# Reshaping a nanobody against an archaeal acylphosphatase

A glutamine stood out from a helix of the target, an archaeal acylphosphatase, with several side chains of the starting nanobody gathered around it. Nearby lay hydrophobic helix residues and a loop bearing an aspartate.

Target sequence: MPAVKITVHGIVQGVGYRALVAEIAKQFGIKGYIENMPDGSVEILAIGKKSKIEEFLKLINVDTKHGPQVHKIDSHAEEETDSYDTFEIS

Starting nanobody: QVQLQESGGGLVQAGGSLRLSCTYSGQTSNIVLLGWFRQAPGKERETVATILVEGGNIQYADAVKGRFTISRDNAKDTVYLEMNSLKPEDTAVYYCASLARRPTGRMRLNWGQGTQVTVSS

Backbone model:
Amino acid sequence: MPAVKITVHGIVQGVGYRALVAEIAKQFGIKGYIENMPDGSVEILAIGKKSKIEEFLKLINVDTKHGPQVHKIDSHAEEETDSYDTFEIS
Amino acid sequence: QVQLQESGGGLVQAGGSLRLSCTYSGQTSNIVLLGWFRQAPGKERETVATILVEGGNIQYADAVKGRFTISRDNAKDTVYLEMNSLKPEDTAVYYCASLARRPTGRMRLNWGQGTQVTVSS
């Protein structure tokens, strides 16, 4: 399965962002994980069909008055994998 | 922009039932996801149930599976949460939420004002 590593910068920790992203991933059949990073960013491994990953990337670019605010998303392709059966919050 | 208005909260005994309603209005044709979240005092807001507008796929939090039902009435621009077998742990402010695509390509998350659900033992 295609895989993409994603780093999300912004107001994205402690504001319910991981829960929202996990919900989007499950709705769109994306496997992998989401993890808070020590620098305040969020790391995501997204595994799925290329078209589903492209849609996922658009959906996680969220702007909220009181809550998650994405400032920047960086992504790069990873080696294909089948290491995950679900989408995990870690 | 999407506006959301919740109703139906209240005080109920453990084991009881409530039905929450959320009417959405404004630029509703761009909504991708509708759902219910909840926030208990001192806790982060958490997902309860969501429905994907395209295709209608539904997801529930594990804690509410089998007890809560989300549904949508497109004719009334309303999403519902039927809550059965309520427990004191379900006590929270319940928020309706929409995730909608903006013309800029970014997604906008909108919240309603919230409705209090209190479950007494």
């Amino acid at each position: 399965m295609p895989a993409v590593k994603i780093t999300v910068h912004g107001i994205v920790q402690g504001v319910g962002y991981r829960a929202l992203v996990a919900e989007i991933a499950k709705q769109f059949g994306i496997k992998g994980y989401i993890e808070n990073m020590p620098d305040g960013s969020v790391e995501i491994l997204a595994i799925g069909k290329k078209s589903k990953i492209e849609e996922f990337l658009k959906l996680i670019n969220v702007d909220t008055k009181h809550g998650p605010q994405v400032h920047k998303i960086d992504s790069h392709a990873e080696e294909e994998t089948d290491s995950y059966d679900t989408f995990e919050i870690s | 922009q999407v506006q959301l208005q919740e109703s139906g909260g209240g005080l109920v005994q453990a084991g009881g039932s409530l039905r929450l309603s959320c009417t959405y209005s404004g630029q509703t044709s761009n909504i991708v996801l509708l759902g219910w979240f909840r926030q208990a005092p001192g806790k982060e807001r958490e997902t309860v149930a969501t429905i994907l507008v395209e295709g209608g796929n539904i997801q529930y939090a594990d804690a509410v599976k089998g007890r809560f039902t989300i549904s949508r009435d497109n004719a009334k621009d309303t999403v519902y949460l039927e809550m059965n077998s309520l427990k004191p742990e379900d006590t929270a402010v319940y928020y309706c939420a929409s995730l909608a695509r903006r013309p800029t390509g970014r997604m906008r998350l909108n919240w309603g004002q919230g409705t209090q659900v209190t479950v007494s033992s």

Every structure and outcome here was computed, not measured. Numbering runs sequentially along each chain, not by an antibody scheme. Mutations were always in the binder, and each candidate was built from and compared with the parent, the best design so far.

## Candidate 1: CDR2

With threonine 50 to lysine, recognition of the target was predicted to deteriorate sharply. Thr50 had hydrogen-bonded to the target's Glu23 and Gln27. Lysine might have paired with the glutamate, but no reliable complex emerged, perhaps because a long, charged side chain fitted poorly here.

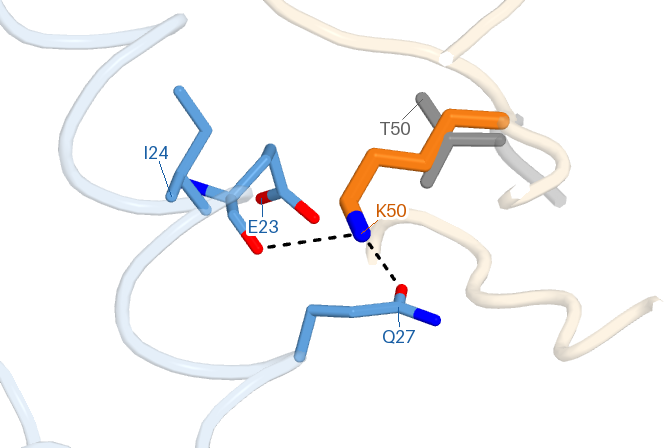
Threonine 50 to lysine near Glu23 and Gln27, with the old side chain gray, the new one orange and target residues blue. Throughout, dashed lines are the polar contacts of just the one model drawn; the text goes by what most predictions agree on, which may be fewer bonds.

## Candidate 2: CDR3

The methionine 107 to alanine variant looked like a better binder in the model and became the parent. Alanine kept the backbone hydrogen bonds to the target's Asn61 and Asp63 and still touched its Leu59. Binder Val32, Leu99 and Leu109 gained hydrophobic contacts, suggesting that less bulk let the surfaces settle together.

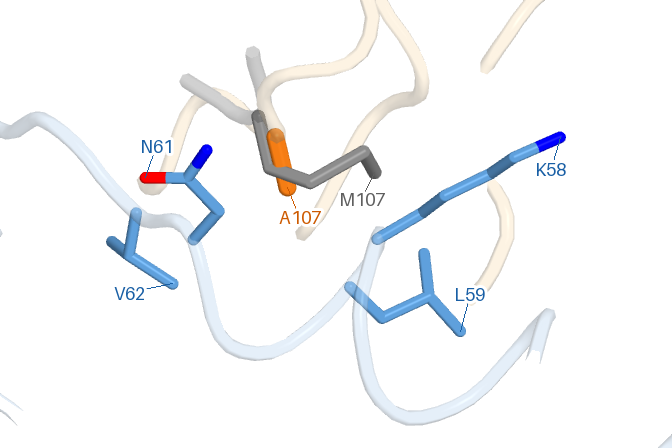
Methionine 107 to alanine beside target Leu59, Asn61 and Val62.

## Candidate 3: all three CDRs

For leucine 33 to isoleucine, leucine 52 to serine and arginine 108 to serine, predicted binding deteriorated. Ile33 reached the target's Ile24, but Ser52 gave up packing against Gln27 and Phe28, and Ser108 lost the salt bridge to Asp63. Either loss could have mattered.

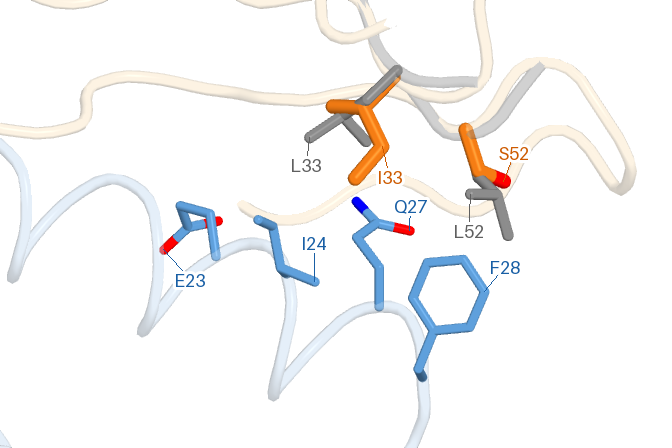
Leucine 33 to isoleucine and leucine 52 to serine near target Ile24, Gln27 and Phe28.

## Candidate 4: CDR2 and CDR3

With threonine 50 to glycine, glutamine 59 to asparagine and arginine 106 to leucine, the modelled hold was stronger, and all three were carried forward. Gly50 bonded to the target's Gln27 through its backbone, Asn59 only grazed the helix, and Leu106 traded hydrogen bonds for packing against target Asn61. Shorter side chains may have eased the fit, though none was tested alone.

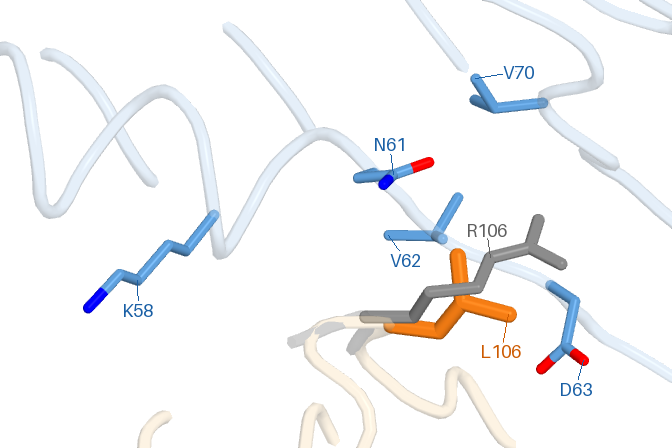
Arginine 106 to leucine near target Asn61, Val62 and Asp63.

## Candidate 5: CDR3

After leucine 106 to tyrosine, recognition was expected to continue essentially unaltered, so the parent stayed. Both side chains rested on the target's Asn61, and the ring found no new partner.

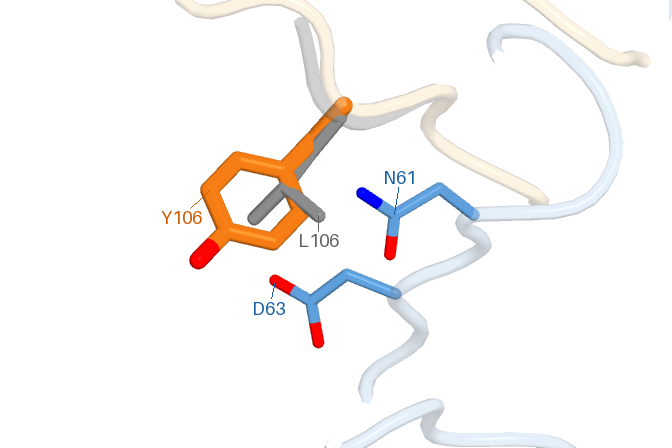
Leucine 106 to tyrosine beside target Asn61 and Asp63.

## Candidate 6: CDR1 and CDR2

The variant combining leucine 33 to alanine, glycine 50 to tryptophan and isoleucine 58 to glycine looked like a far worse binder, with no dependable predicted pose. Ile58 had hardly touched the target. Likelier causes were tryptophan crowding the helix or alanine abandoning the target's Ile24 and Gln27.

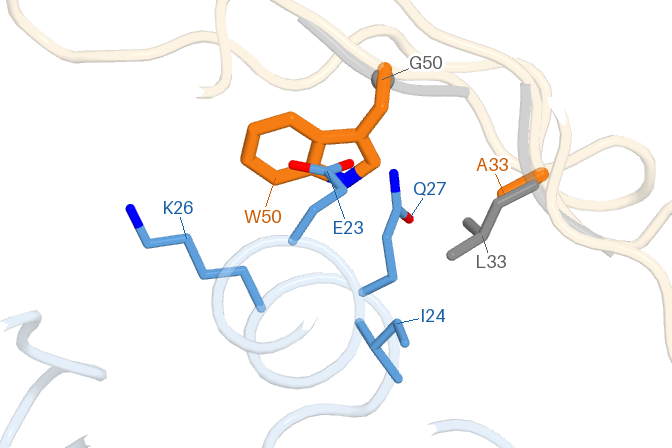
Glycine 50 to tryptophan and leucine 33 to alanine, overlaid on the parent's pose near target Glu23, Ile24 and Gln27.

## Candidate 7: CDR1

For leucine 33 to serine, computed binding deteriorated steeply. The small, polar serine lost the packing against target Ile24 and Gln27, and binder Gly50 and Asn57 lost their hydrogen bonds to Gln27. Leucine had apparently supported that polar network as well as covering a greasy patch.

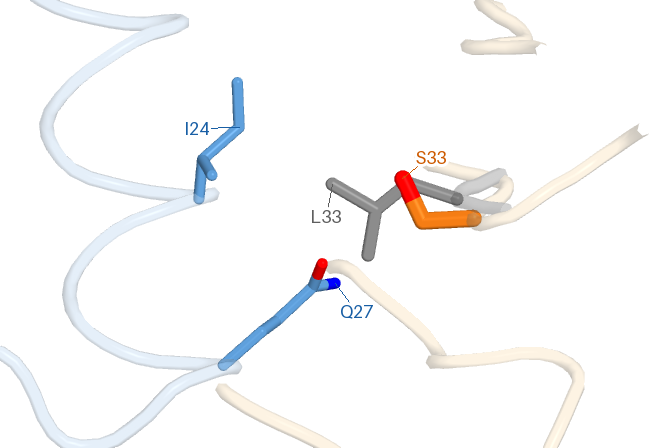
Leucine 33 to serine facing target Ile24 and Gln27.

## Candidate 8: CDR1 and CDR3

With leucine 33 to phenylalanine, leucine 106 to asparagine and arginine 108 to aspartate, the predicted hold was weaker. Phe33 left the target's Ile24 and Gln27 for Glu23, while Asn106 still met Asn61. Asp108 replaced a salt bridge to target Asp63 with a like charge, plausibly adding to the cost.

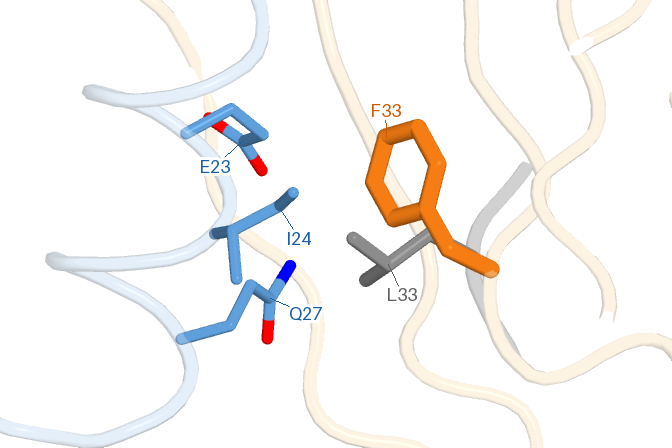
Leucine 33 to phenylalanine near target Glu23, Ile24 and Gln27.

## Candidate 9: CDR2

Isoleucine 51 to tyrosine was predicted to leave recognition about the same and was not kept. Both residues merely brushed the target helix, so the position probably contributed little.

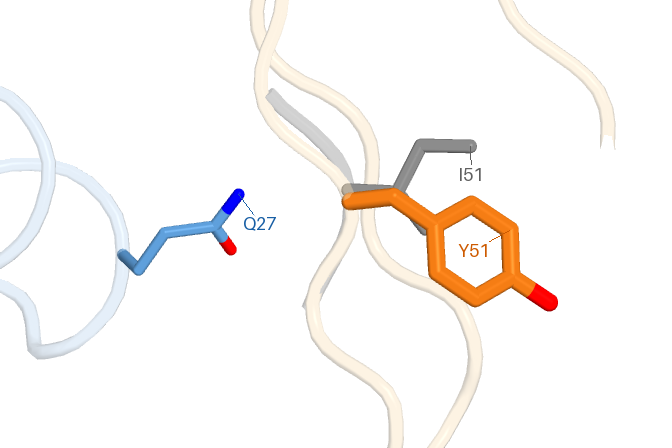
Isoleucine 51 to tyrosine near target Gln27.

## Candidate 10: CDR1 and CDR3

The variant with leucine 33 to tyrosine, leucine 99 to methionine and leucine 106 to valine looked like a much worse binder in the model. Met99 and Val106 both widened their contacts. However, Tyr33 swapped the target's Ile24 and Gln27 for a hydrogen bond to Glu23, and binder Val32 lost its packing. As with phenylalanine, a ring seemed ill-suited to position 33.

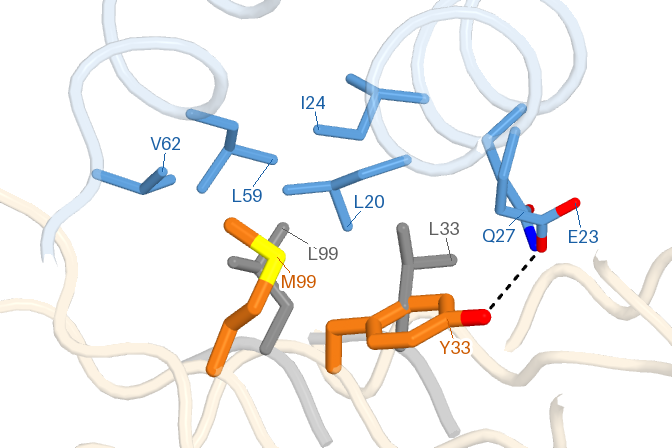
Leucine 99 to methionine and leucine 33 to tyrosine near target Leu20, Glu23, Ile24 and Leu59.

## Candidate 11: CDR2 and CDR3

For asparagine 57 to arginine, leucine 99 to isoleucine and alanine 107 to valine, predicted binding fell sharply. Arg57 bonded to the target backbone at Lys26 and Gln27, replacing asparagine's paired bonds to Gln27. Ile99 exchanged target Leu59 for Leu20, while Val107 kept alanine's contacts. Binder Val32 and Leu33 lost hydrophobic partners, hinting at a shifted fit.

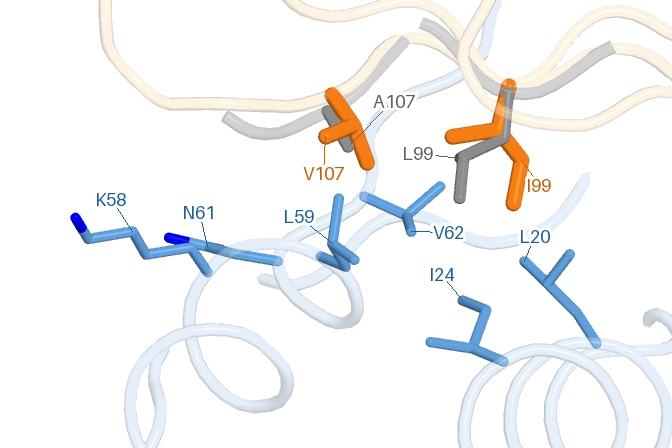
Alanine 107 to valine and leucine 99 to isoleucine near target Leu20, Ile24, Leu59 and Val62.

## Candidate 12: CDR2 and CDR3

With leucine 52 to glycine, glycine 105 to valine and leucine 109 to alanine, the computed hold weakened. Gly52 lost the target's Phe28, and Ala109 lost its Leu20 and Pro68. New backbone hydrogen bonds from positions 52 and 105 apparently could not make up for the missing hydrophobic cover.

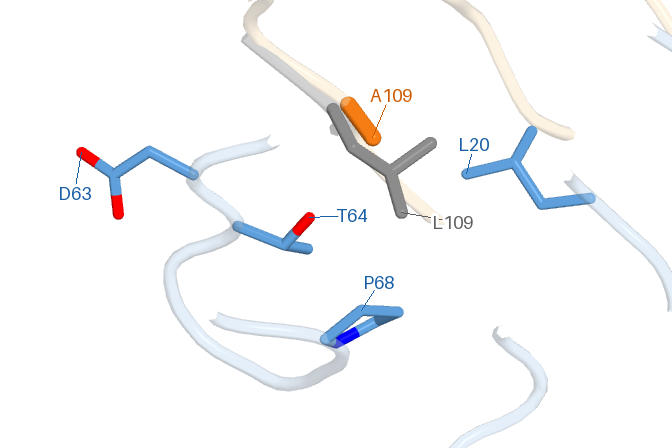
Leucine 109 to alanine near target Leu20, Thr64 and Pro68.

## Candidate 13: CDR2

After leucine 52 to isoleucine, recognition was expected to deteriorate. Isoleucine touched the same target residues, Gln27 and Phe28, so its own contacts did not explain the drop. Binder Leu33 slid from target Ile24 to Glu23, possibly a response to the different branching.

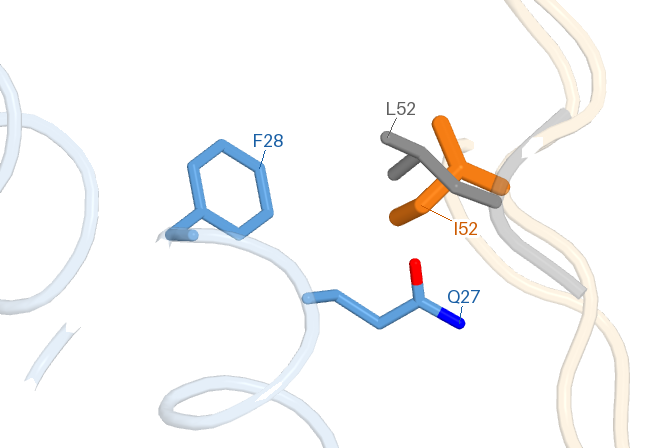
Leucine 52 to isoleucine against target Gln27 and Phe28.

## Candidate 14: CDR2 and CDR3

The variant with glycine 50 to methionine, glycine 105 to arginine and alanine 107 to serine looked neither better nor worse in the model, and the parent stayed. Met50 traded the bond to target Gln27 for packing on Glu23, showing that a flexible, uncharged chain could fit. Arg105 added a backbone bond to target Asn61. Ser107 kept alanine's backbone pairing and also bonded to target Leu59.

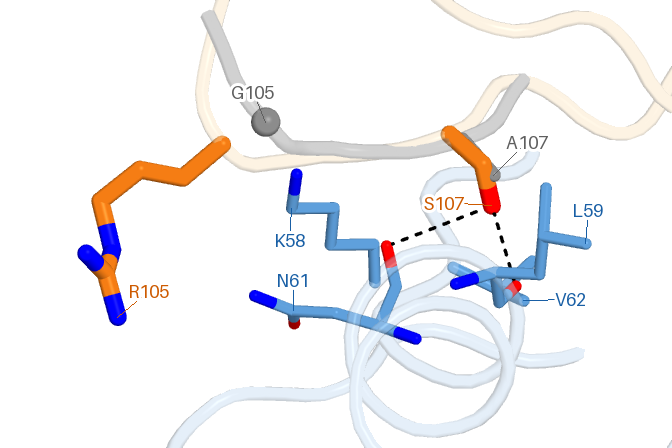
Alanine 107 to serine and glycine 105 to arginine near target Lys58, Leu59 and Asn61.

## Candidate 15: CDR1 and CDR3

For leucine 33 to isoleucine, arginine 102 to asparagine and leucine 106 to proline, predicted binding improved, giving a new parent. Ile33 preserved the packing on target Ile24 and Gln27, and neither residue at 102 made a lasting contact. Pro106 spread across target Asn61, Val62 and Asp63. Its ring may have stiffened the loop, but the credit could not be divided.

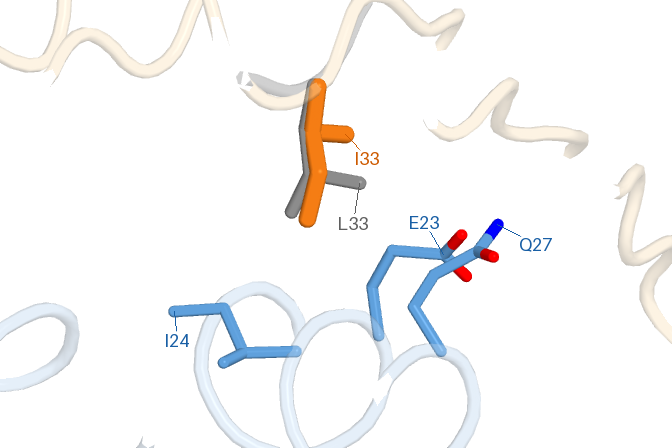
Leucine 33 to isoleucine near target Glu23, Ile24 and Gln27.

## Candidate 16: CDR2 and CDR3

With glycine 50 to threonine, asparagine 59 to glutamine and proline 106 to arginine, the modelled hold was far weaker. These were the starting residues. Thr50 again bonded to the target's Glu23 and Gln27, Gln59 leaned on Gln27, and Arg106 bonded to Asn61 and Val70. The contacts alone did not explain the fall, but extra hydrogen bonds were no guarantee of a better prediction.

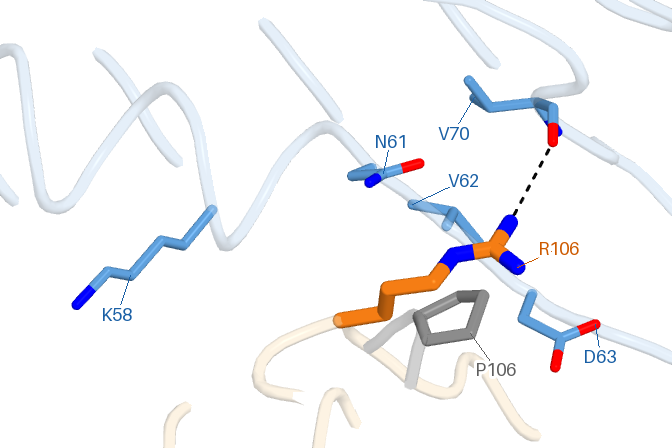
Proline 106 to arginine near target Asn61, Asp63 and Val70.

## What the target asked for

Candidate 15 was the best overall, with a confidently modelled interface and far better predicted binding than the start. It carried Ile33, Gly50, Asn59, Asn102, Pro106 and Ala107.

Final nanobody: QVQLQESGGGLVQAGGSLRLSCTYSGQTSNIVILGWFRQAPGKERETVAGILVEGGNINYADAVKGRFTISRDNAKDTVYLEMNSLKPEDTAVYYCASLARNPTGPARLNWGQGTQVTVSS

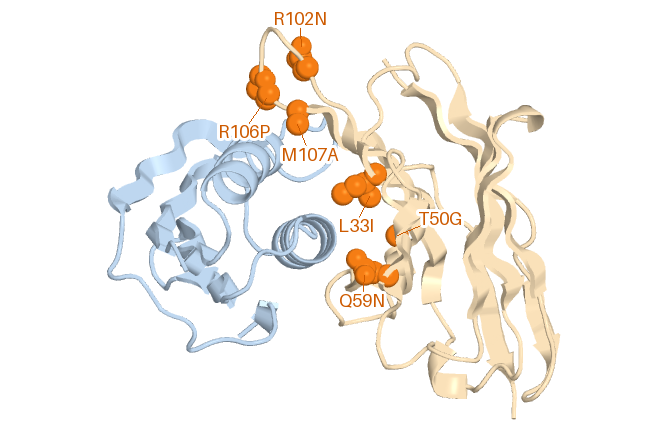
The final complex, with the target pale blue, the binder pale orange and side chains differing from the start as orange spheres.

The predictions favored aliphatic cover for the target's helices: binder Val32 on Phe28 and Leu59, leucine or isoleucine at 33 on Ile24 and Gln27, Leu52 on Phe28, Leu99 on Ile24 and Leu59, and Leu109 on Leu20 and Pro68. Binder Gly50 and Asn57 supplied hydrogen bonds to Gln27.

Along the target's Asn61 to Asp63 loop, they favored backbone pairing from binder positions 107 and 109, with a small side chain at 107. The best design had proline at 106, a fairly tolerant position.

They disfavored serine at 33, lysine at 50 and isoleucine at 52. On weaker evidence from combined mutations, they also argued against rings at 33, tryptophan at 50, shrinking Leu52 or Leu109, and replacing Arg108.